User: How does a minibinder grip a surface where greasy side chains lie among charges and exposed backbone, so that covering one risks burying another without a partner? My target is a PqqD family peptide modification chaperone from Paenibacillus.

Target sequence: MLLALVRAKKRGLLMTTYKLKDSVKMELNEGDLMIVDMETGFVGKGNKHAYQILSLLSEQKTVNDVVNVLKSQFHESQIERIEKSVPSVLEWAVERDLVLSHP

Starting binder, 78 residues: MEDEFGKFEFGSDEEQKREAKAFYESLSEPLRRRYLRIREKIARAEGGLSEELEREKDDFMKEAFKILRRFWNKEESS

Predicted starting complex, target first:
Amino acid sequence: MLLALVRAKKRGLLMTTYKLKDSVKMELNEGDLMIVDMETGFVGKGNKHAYQILSLLSEQKTVNDVVNVLKSQFHESQIERIEKSVPSVLEWAVERDLVLSHP
Amino acid sequence: MEDEFGKFEFGSDEEQKREAKAFYESLSEPLRRRYLRIREKIARAEGGLSEELEREKDDFMKEAFKILRRFWNKEESS
């Protein structure tokens, strides 16, 4: 049990960095995300908040790095939403091979 | 008007496959050849993209996003 709790805390503090693949290009179209990965041929849509998260990954960042940037741009009432959304977006992007993760 | 952090949204896998096909089919023949050539170079790149390949990608994507924007705007007005 204690080892499991330590592992869970380390996962929450993971130094895993995330970076958008060089093959991925993004643009906003009237507040909607347009995203293309020329390596895989992925073409997708998203909202402006997905764009705000993913556009921060032009350089390697941890989950906490991304959360901290977004906290400074939104009202404090949004902090819990940001803290939940950022890991979810990053996991989704890694699964779609849009973002590289490095433990 | 950034007072709410919305839930991020991406389309389903089937929607993404449809969009990728529509994007490719909307390119002119010269742009299709250019797209495939750049993709081949990206696939062969090791350790990152050269400055020249980055420029080729960026230049192509400027044109490609104009086409994609038009396609998505048509979809909205239908």
């Amino acid at each position: 049990m204690l080892l499991a709790l330590v592992r869970a805390k380390k996962r929450g503090l993971l130094m895993t960095t995330y970076k958008l693949k060089d093959s991925v290009k993004m643009e906003l179209n009237e507040g909607d995300l347009m995203i293309v990965d020329m390596e895989t041929g992925f073409v997708g849509k998203g909202n402006k908040h997905a764009y705000q998260i993913l556009s921060l990954l032009s350089e390697q960042k941890t989950v906490n790095d991304v959360v901290n940037v977004l906290k400074s741009q939104f009202h404090e009432s949004q902090i819990e939403r940001i803290e939940k959304s950022v890991p979810s977006v990053l996991e989704w992007a890694v699964e779609r091979d849009l973002v590289l993760s490095h433990p | 008007m950034e007072d709410e952090f919305g839930k991020f949204e991406f389309g389903s896998d089937e929607e993404q496959k449809r969009e990728a096909k529509a994007f490719y089919e909307s390119l002119s023949e010269p742009l299709r050849r250019r797209y495939l050539r750049i993709r081949e170079k990206i696939a062969r790149a090791e350790g990152g993209l050269s400055e020249e390949l980055e420029r080729e990608k960026d230049d192509f994507m400027k044109e490609a996003f104009k086409i994609l924007r038009r396609f998505w705007n048509k979809e909205e007005s239908s």

Reply: The starting design lays an N-terminal loop against the target's helices and sets its own helices across the target's strands. Each step mutates the binder and is compared with the incumbent, the best design so far. All structures and binding changes here are computed, with no confirming measurement.

User: Are E2W, E9I and W72Y together tolerated without loss of affinity?

Reply: Yes, predicted affinity is about unchanged, so the incumbent stays. Previously free, loop position 2 enters the target's H49, I53 and F74 groove, but binder F5 loses H49 and I53, suggesting one ring merely displaces another. I9 reaches target W92, and Y72 keeps the tryptophan's partners.

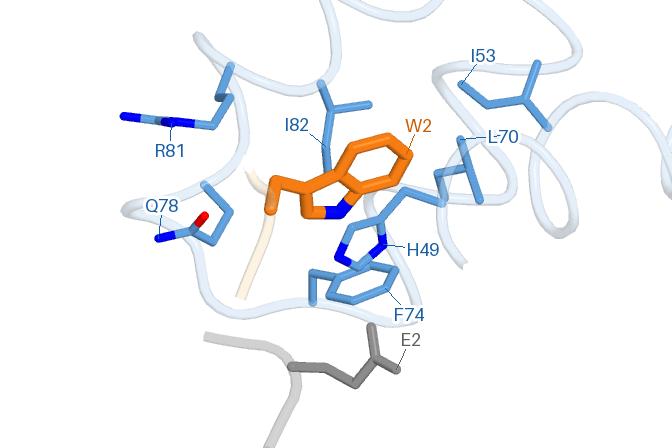
E2W by target H49, I53 and F74, old binder overlaid on the new pose, with the old side chain gray, the new orange and target residues blue. Dashes in these pictures mark polar contacts in a single prediction; a bond that most other predictions lack is treated as absent in the text.

User: Is the F10Y, R39H variant a stronger binder than the incumbent?

Reply: No, it is predicted to be far weaker. Y10 keeps target W92 but loses A50. In helix 2, R39 hydrogen-bonds to the target backbone at M38, E39 and T40; the shorter histidine misses T40. Either mutation could be responsible.

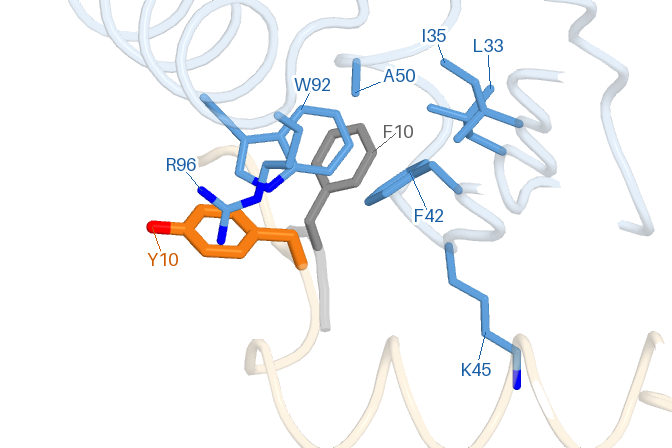
F10Y near target K45, A50 and W92.

User: Briefly, what is the expected effect of E19A with K57I?

Reply: They are expected to enhance binding, and both carry forward. A19, in helix 1, only grazes target V43, which glutamate lay against. I57, in helix 3, keeps target K25 but gives up S23, M38 and a hydrogen bond to D22's backbone. These losses don't explain the gain, though removing a lysine beside K25 may ease repulsion.

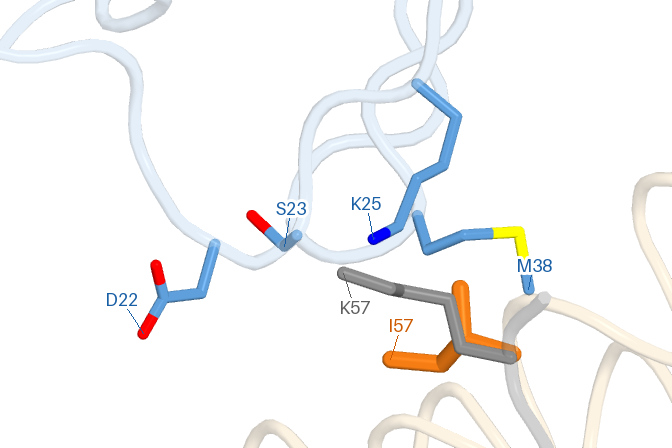
K57I beside target D22, S23, K25 and M38.

User: Suppose someone swaps in F8L, F10L and Q16E. Is that an upgrade?

Reply: Yes, a predicted upgrade, and this becomes the incumbent. In the loop, L8 adds target H49 and S85 to A50 and V89, while L10 keeps W92 and trades K45 for V89. E16, in helix 1, gains a salt bridge to target R96. Flexible leucines may seat the loop better, but the charge pair could matter as much.

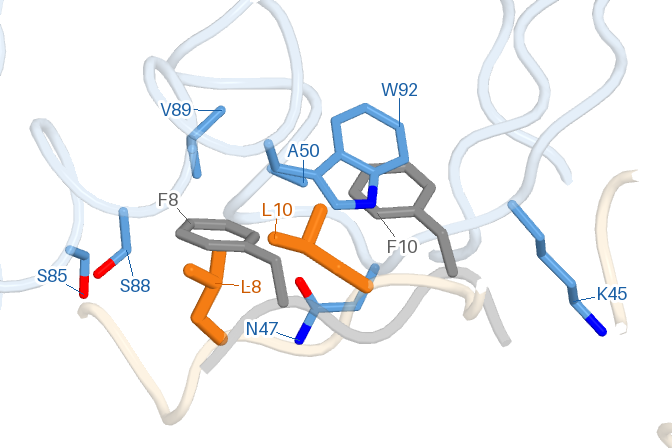
F8L and F10L near target A50, V89 and W92.

User: Summarise the binding consequence of E2D, L10I and E54W.

Reply: Reduced binding is predicted. D2 preserves a salt bridge to target K48. W54 removes a negative charge near target D22 but makes little contact. I10 holds target W92 and loses V89, so branching near the backbone may fit poorly here.

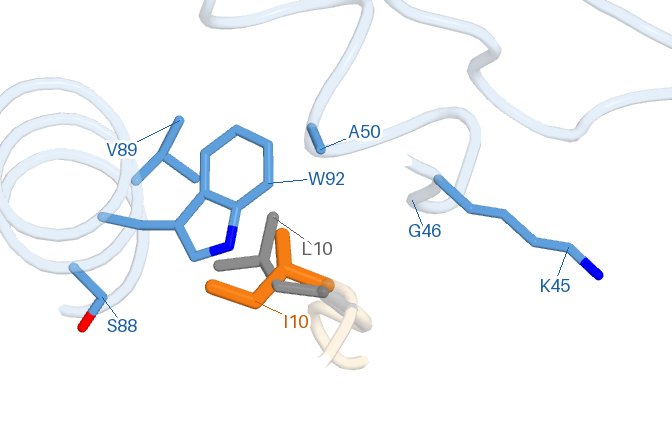
L10I near target A50, V89 and W92.

User: Can the binder take G11S, E54L and W72L without losing affinity?

Reply: Yes, and predicted affinity even improves, making this the incumbent. S11 keeps glycine's backbone pairing with target K45 and adds a side-chain hydrogen bond to that backbone. L54 removes the like charge near target D22. The smaller L72 retains target M34 and K45 while releasing V43 and G44. Their separate shares are unknown.

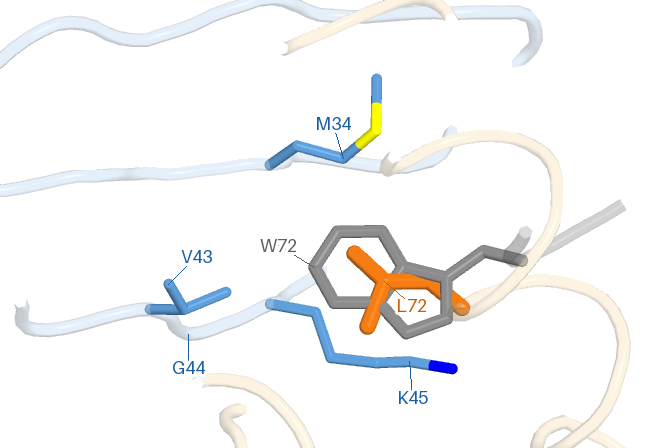
W72L beside target M34, V43, G44 and K45.

User: Does L72F with E76A bind more strongly than the incumbent?

Reply: No, they are modelled as about equivalent, so neither is kept. F72 meets target M34 and K45 just as leucine does. A76 removes a charge near target D32, with no evident net benefit.

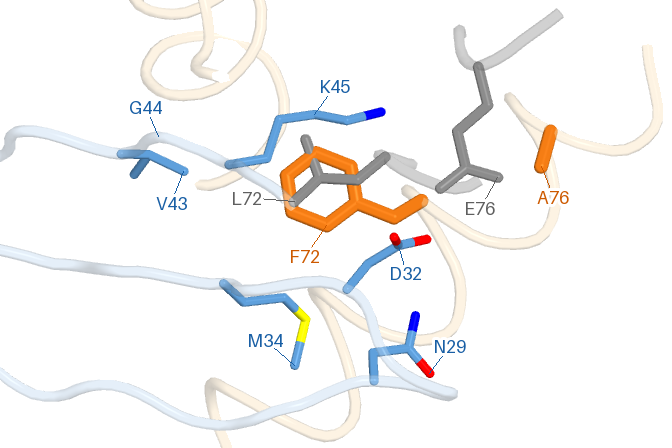
L72F and E76A near target D32, M34 and K45.

User: In short, what should E16T, F60E and N73D do to binding?

Reply: They are expected to diminish it greatly, and the complex cannot be modelled reliably, so new contacts are unknown. The mutations remove E16's salt bridge partnership with target R96 and replace the ring against target M38 with a charge, both plausible costs. Binder N73 has no stable partner in the incumbent.

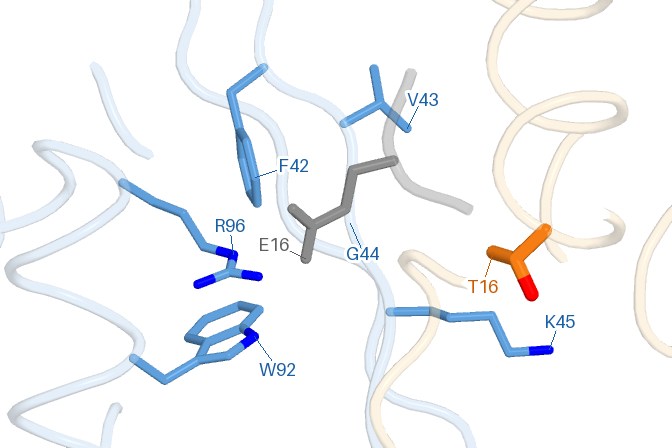
E16T near target F42 and R96, with the variant overlaid on the incumbent's pose.

User: Would swapping in Y35M and F65N be an upgrade?

Reply: No, a predicted downgrade. M35 scarcely reaches target M38, which tyrosine covers, and binder R39 loses its hold there too. F65 spans target K25, M26, E27 and M34; asparagine retains only E27, with a hydrogen bond. Both losses suggest these strands favor broad nonpolar cover.

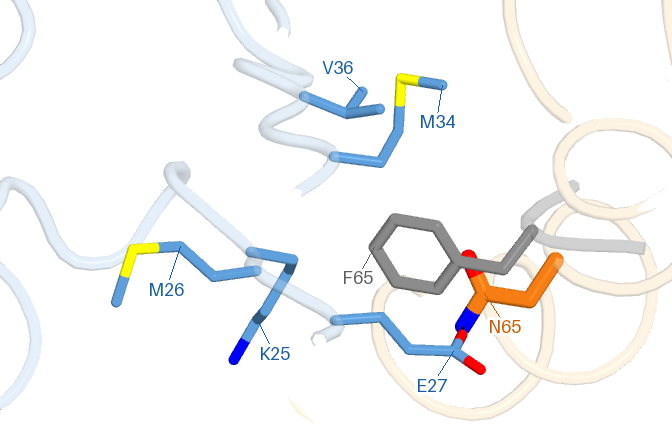
F65N over target K25, M26, E27 and M34.

User: Sum up what E2Q with R69V does to binding.

Reply: Predicted binding is essentially unaltered, and the incumbent stands. Position 2 goes from brushing target Q73 to hydrogen-bonding with Q52 and Q73. V69 keeps target N29 and M34 but loses arginine's salt bridge to E27. The changes may cancel, or both may matter little.

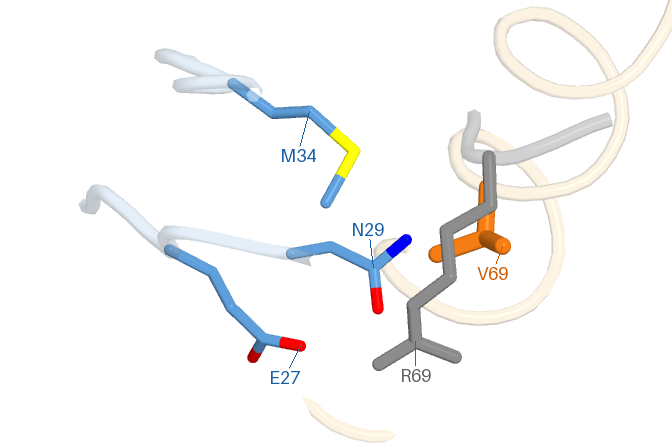
R69V beside target E27, N29 and M34.

User: Are E9P, E16Q and E76S tolerated?

Reply: No, the prediction is a loss of affinity. Proline, which lacks a backbone NH, forfeits E9's hydrogen bonds to target N47, and neighbouring binder L8 loses contacts. Q16 keeps target F42 but cannot form the R96 salt bridge. S76 sheds the charge near target D32 and just skims K45.

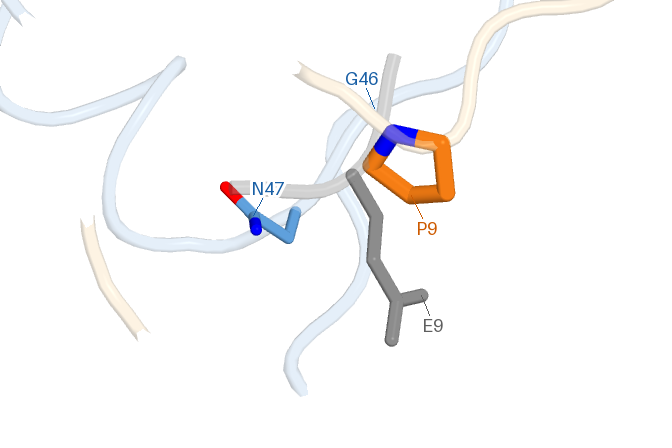
E9P beside target G46 and N47.

User: Is the E2R, E16R, F65I variant stronger than the incumbent?

Reply: No, it is computed to be far weaker. R2 finds no lasting partner. R16 replaces the salt bridge with a positive charge near target R96, which is probably repulsive. I65 keeps target E27 and M34 but leaves K25 and M26.

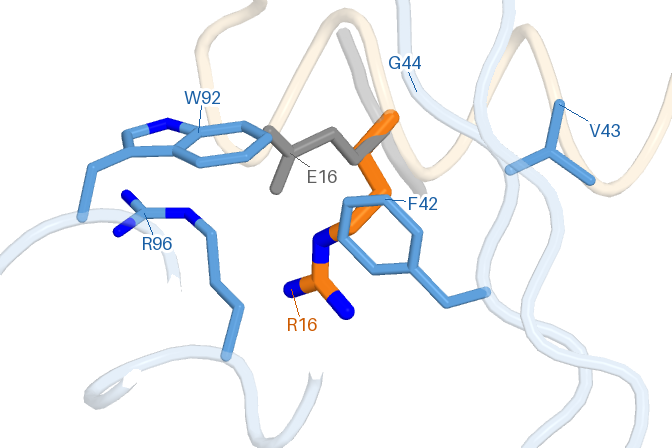
E16R near target F42, W92 and R96.

User: What effect is expected from G6E, L10F and E16Y?

Reply: They are expected to diminish binding. E6 adds a backbone hydrogen bond to target N47, but F10 retains only target W92, losing A50 and V89. Y16 lies against target F42 and R96 and hydrogen-bonds to W92, which may not replace the salt bridge.

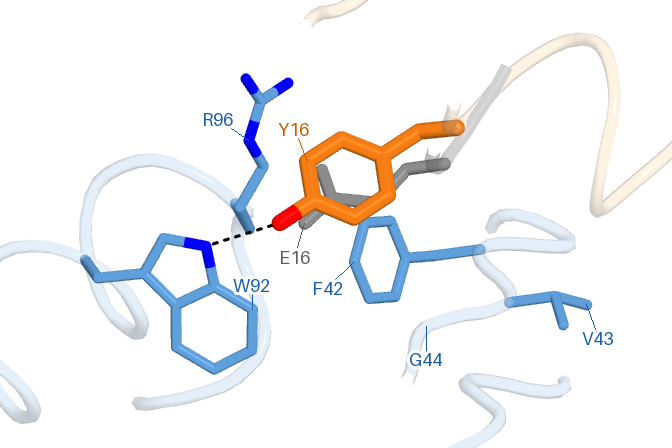
E16Y among target F42, W92 and R96.

User: Suppose E4Y and Y35K go in. Is that an upgrade?

Reply: No, a downgrade in the predictions. Y4 only brushes target Q78, where glutamate rests. K35 largely lets go of target M38, and binder R39 loses backbone hydrogen bonds to target M38 and T40. As with Y35M, this suggests the tyrosine helps position the arginine.

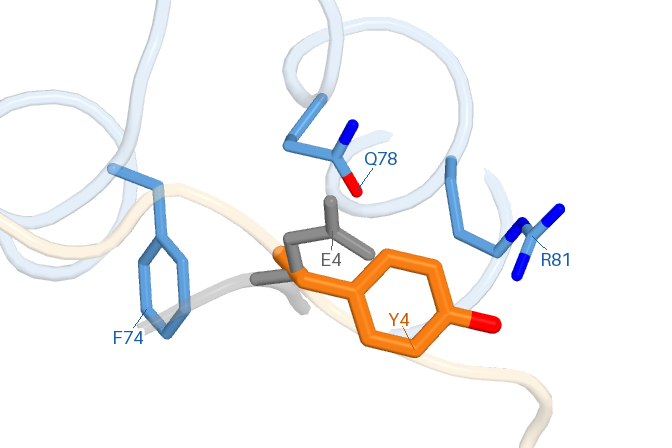
E4Y near target F74, Q78 and R81.

User: Summarise the consequence of L8A, F23Y and L68M.

Reply: Binding is predicted to be reduced. A8 keeps target H49 and A50 but falls short of S85 and V89, probably leaving a gap. Y23 meets target V43 as phenylalanine does, and M68 settles against target M34 and V36, which leucine hardly reaches.

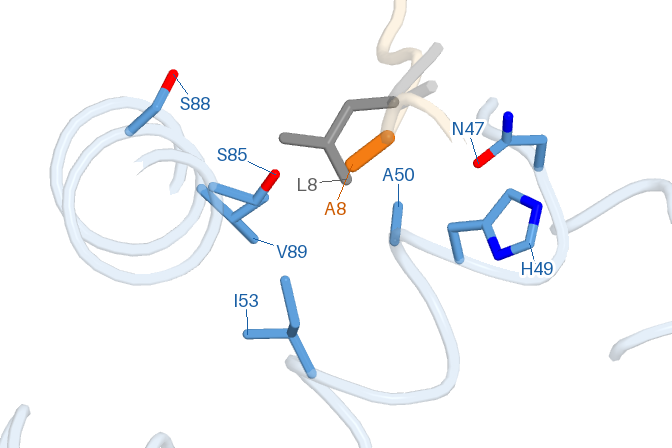
L8A near target H49, A50, S85 and V89.

User: Does affinity survive Y35Q, I42M and R69Y?

Reply: No, predicted affinity falls sharply. Q35 slips from target M38, and binder R39 loses target T40. M42 adds target S23 to isoleucine's contacts. Y69 gives up the salt bridge to target E27, but so does V69 in a neutral step, so that loss alone seems an unlikely explanation.

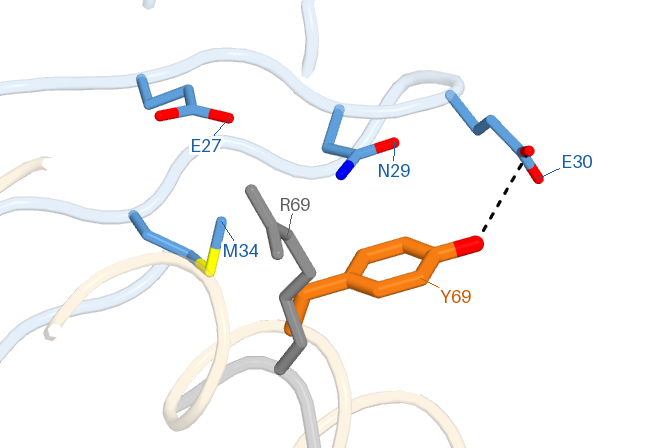
R69Y beside target E27, N29 and M34.

User: Does F5I, R39L and M61F make a stronger binder?

Reply: No, a far weaker one is predicted. I5 stays in the target's groove but loses Q52 and S85. Leucine has no side-chain donors to reproduce R39's hydrogen bonds, and binder I38 and I42 also lose target M38. F61 adds target M26, evidently without making up the difference.

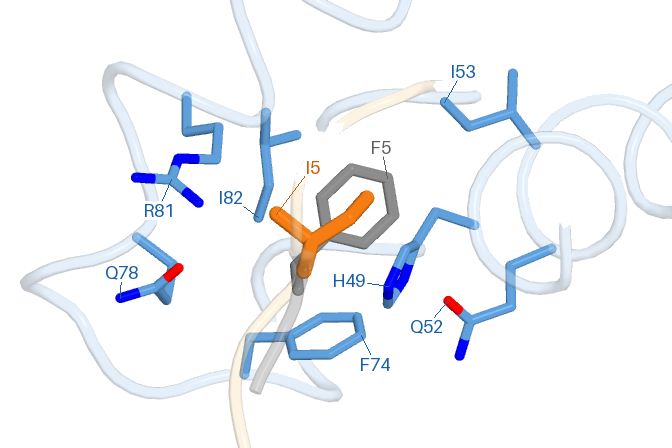
F5I among target H49, I53, F74 and I82.

User: Briefly, what do you expect from F5W, E16L and A20N?

Reply: They are expected to diminish binding greatly. W5 adds target L70 and a hydrogen bond to S85, and N20 bonds to target V43's backbone. However, L16 loses the salt bridge to target R96, and binder positions 9 to 11 shed contacts. Bulkier residues may be displacing the loop.

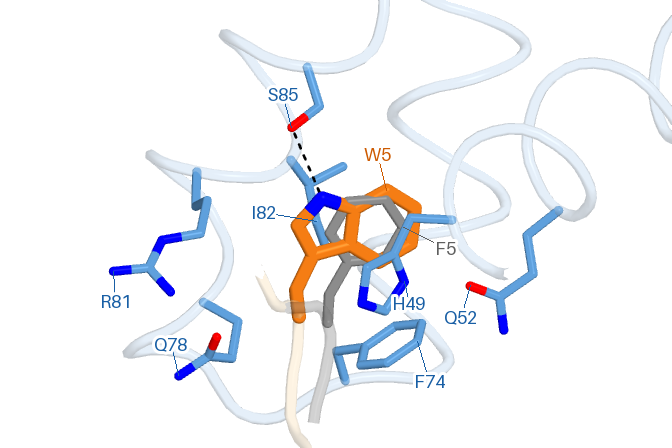
F5W among target H49, F74, I82 and S85.

User: Would L8T with I57W be an upgrade?

Reply: No, a large predicted downgrade. The smaller, polar T8 loses target S85. W57 spreads beyond target K25 onto D22, S23, V24 and M38, while binder R39 loses some contact with target T40. Crowding is possible, but the contacts don't explain so large a drop.

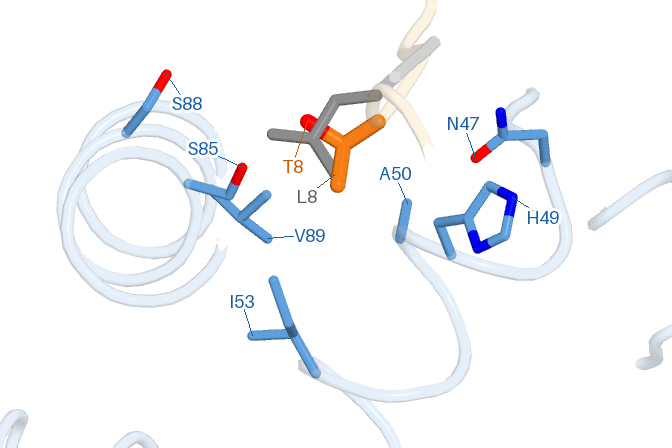
L8T near target H49, A50, S85 and V89.

User: Which design is best overall, and what does this target want?

Reply: The best carries F8L, F10L, G11S, Q16E, E19A, E54L, K57I and W72L. It is predicted to bind far better than the start, with a confidently modelled interface.

Final binder: MEDEFGKLELSSDEEEKRAAKAFYESLSEPLRRRYLRIREKIARAEGGLSEELLREIDDFMKEAFKILRRFLNKEESS

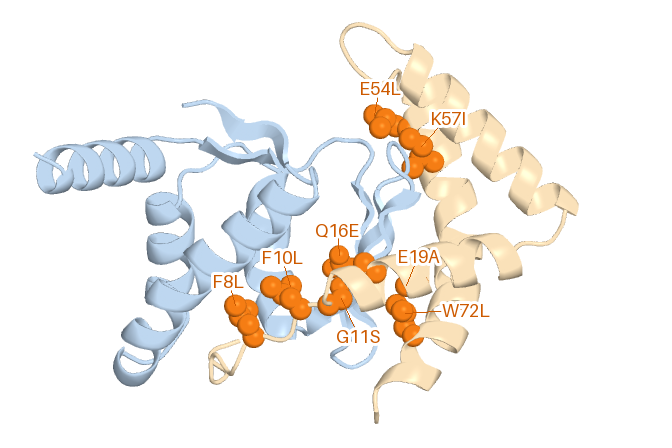
The whole final complex, target pale blue and binder pale orange, with side chains that differ from the start as orange spheres.

Because mutations come in groups, preferences at single positions remain inferences. In the binder's loop, the predictions favor F5 in the target's H49, I53 and F74 groove, leucines at 8 and 10 against target A50 and V89, and hydrogen bonds from position 9 and S11 to target N47 and K45. In helix 1 they favor glutamate at 16, facing target R96; every variant that replaces it fares worse.

On the target's strands, they favor binder Y35 and F60 around M38, binder R39 donating hydrogen bonds to the nearby backbone, and binder F65 spanning K25 to M34. Uncharged, aliphatic residues suit binder positions 54 and 57, while 2, 72 and 76 appear more permissive.

The predictions argue against shrinking position 8, proline at 9, a positive charge at 16, and polar replacements at 35, 60 or 65. They also warn against adding bulk simply for more contact, as with tryptophan at 5 or 57.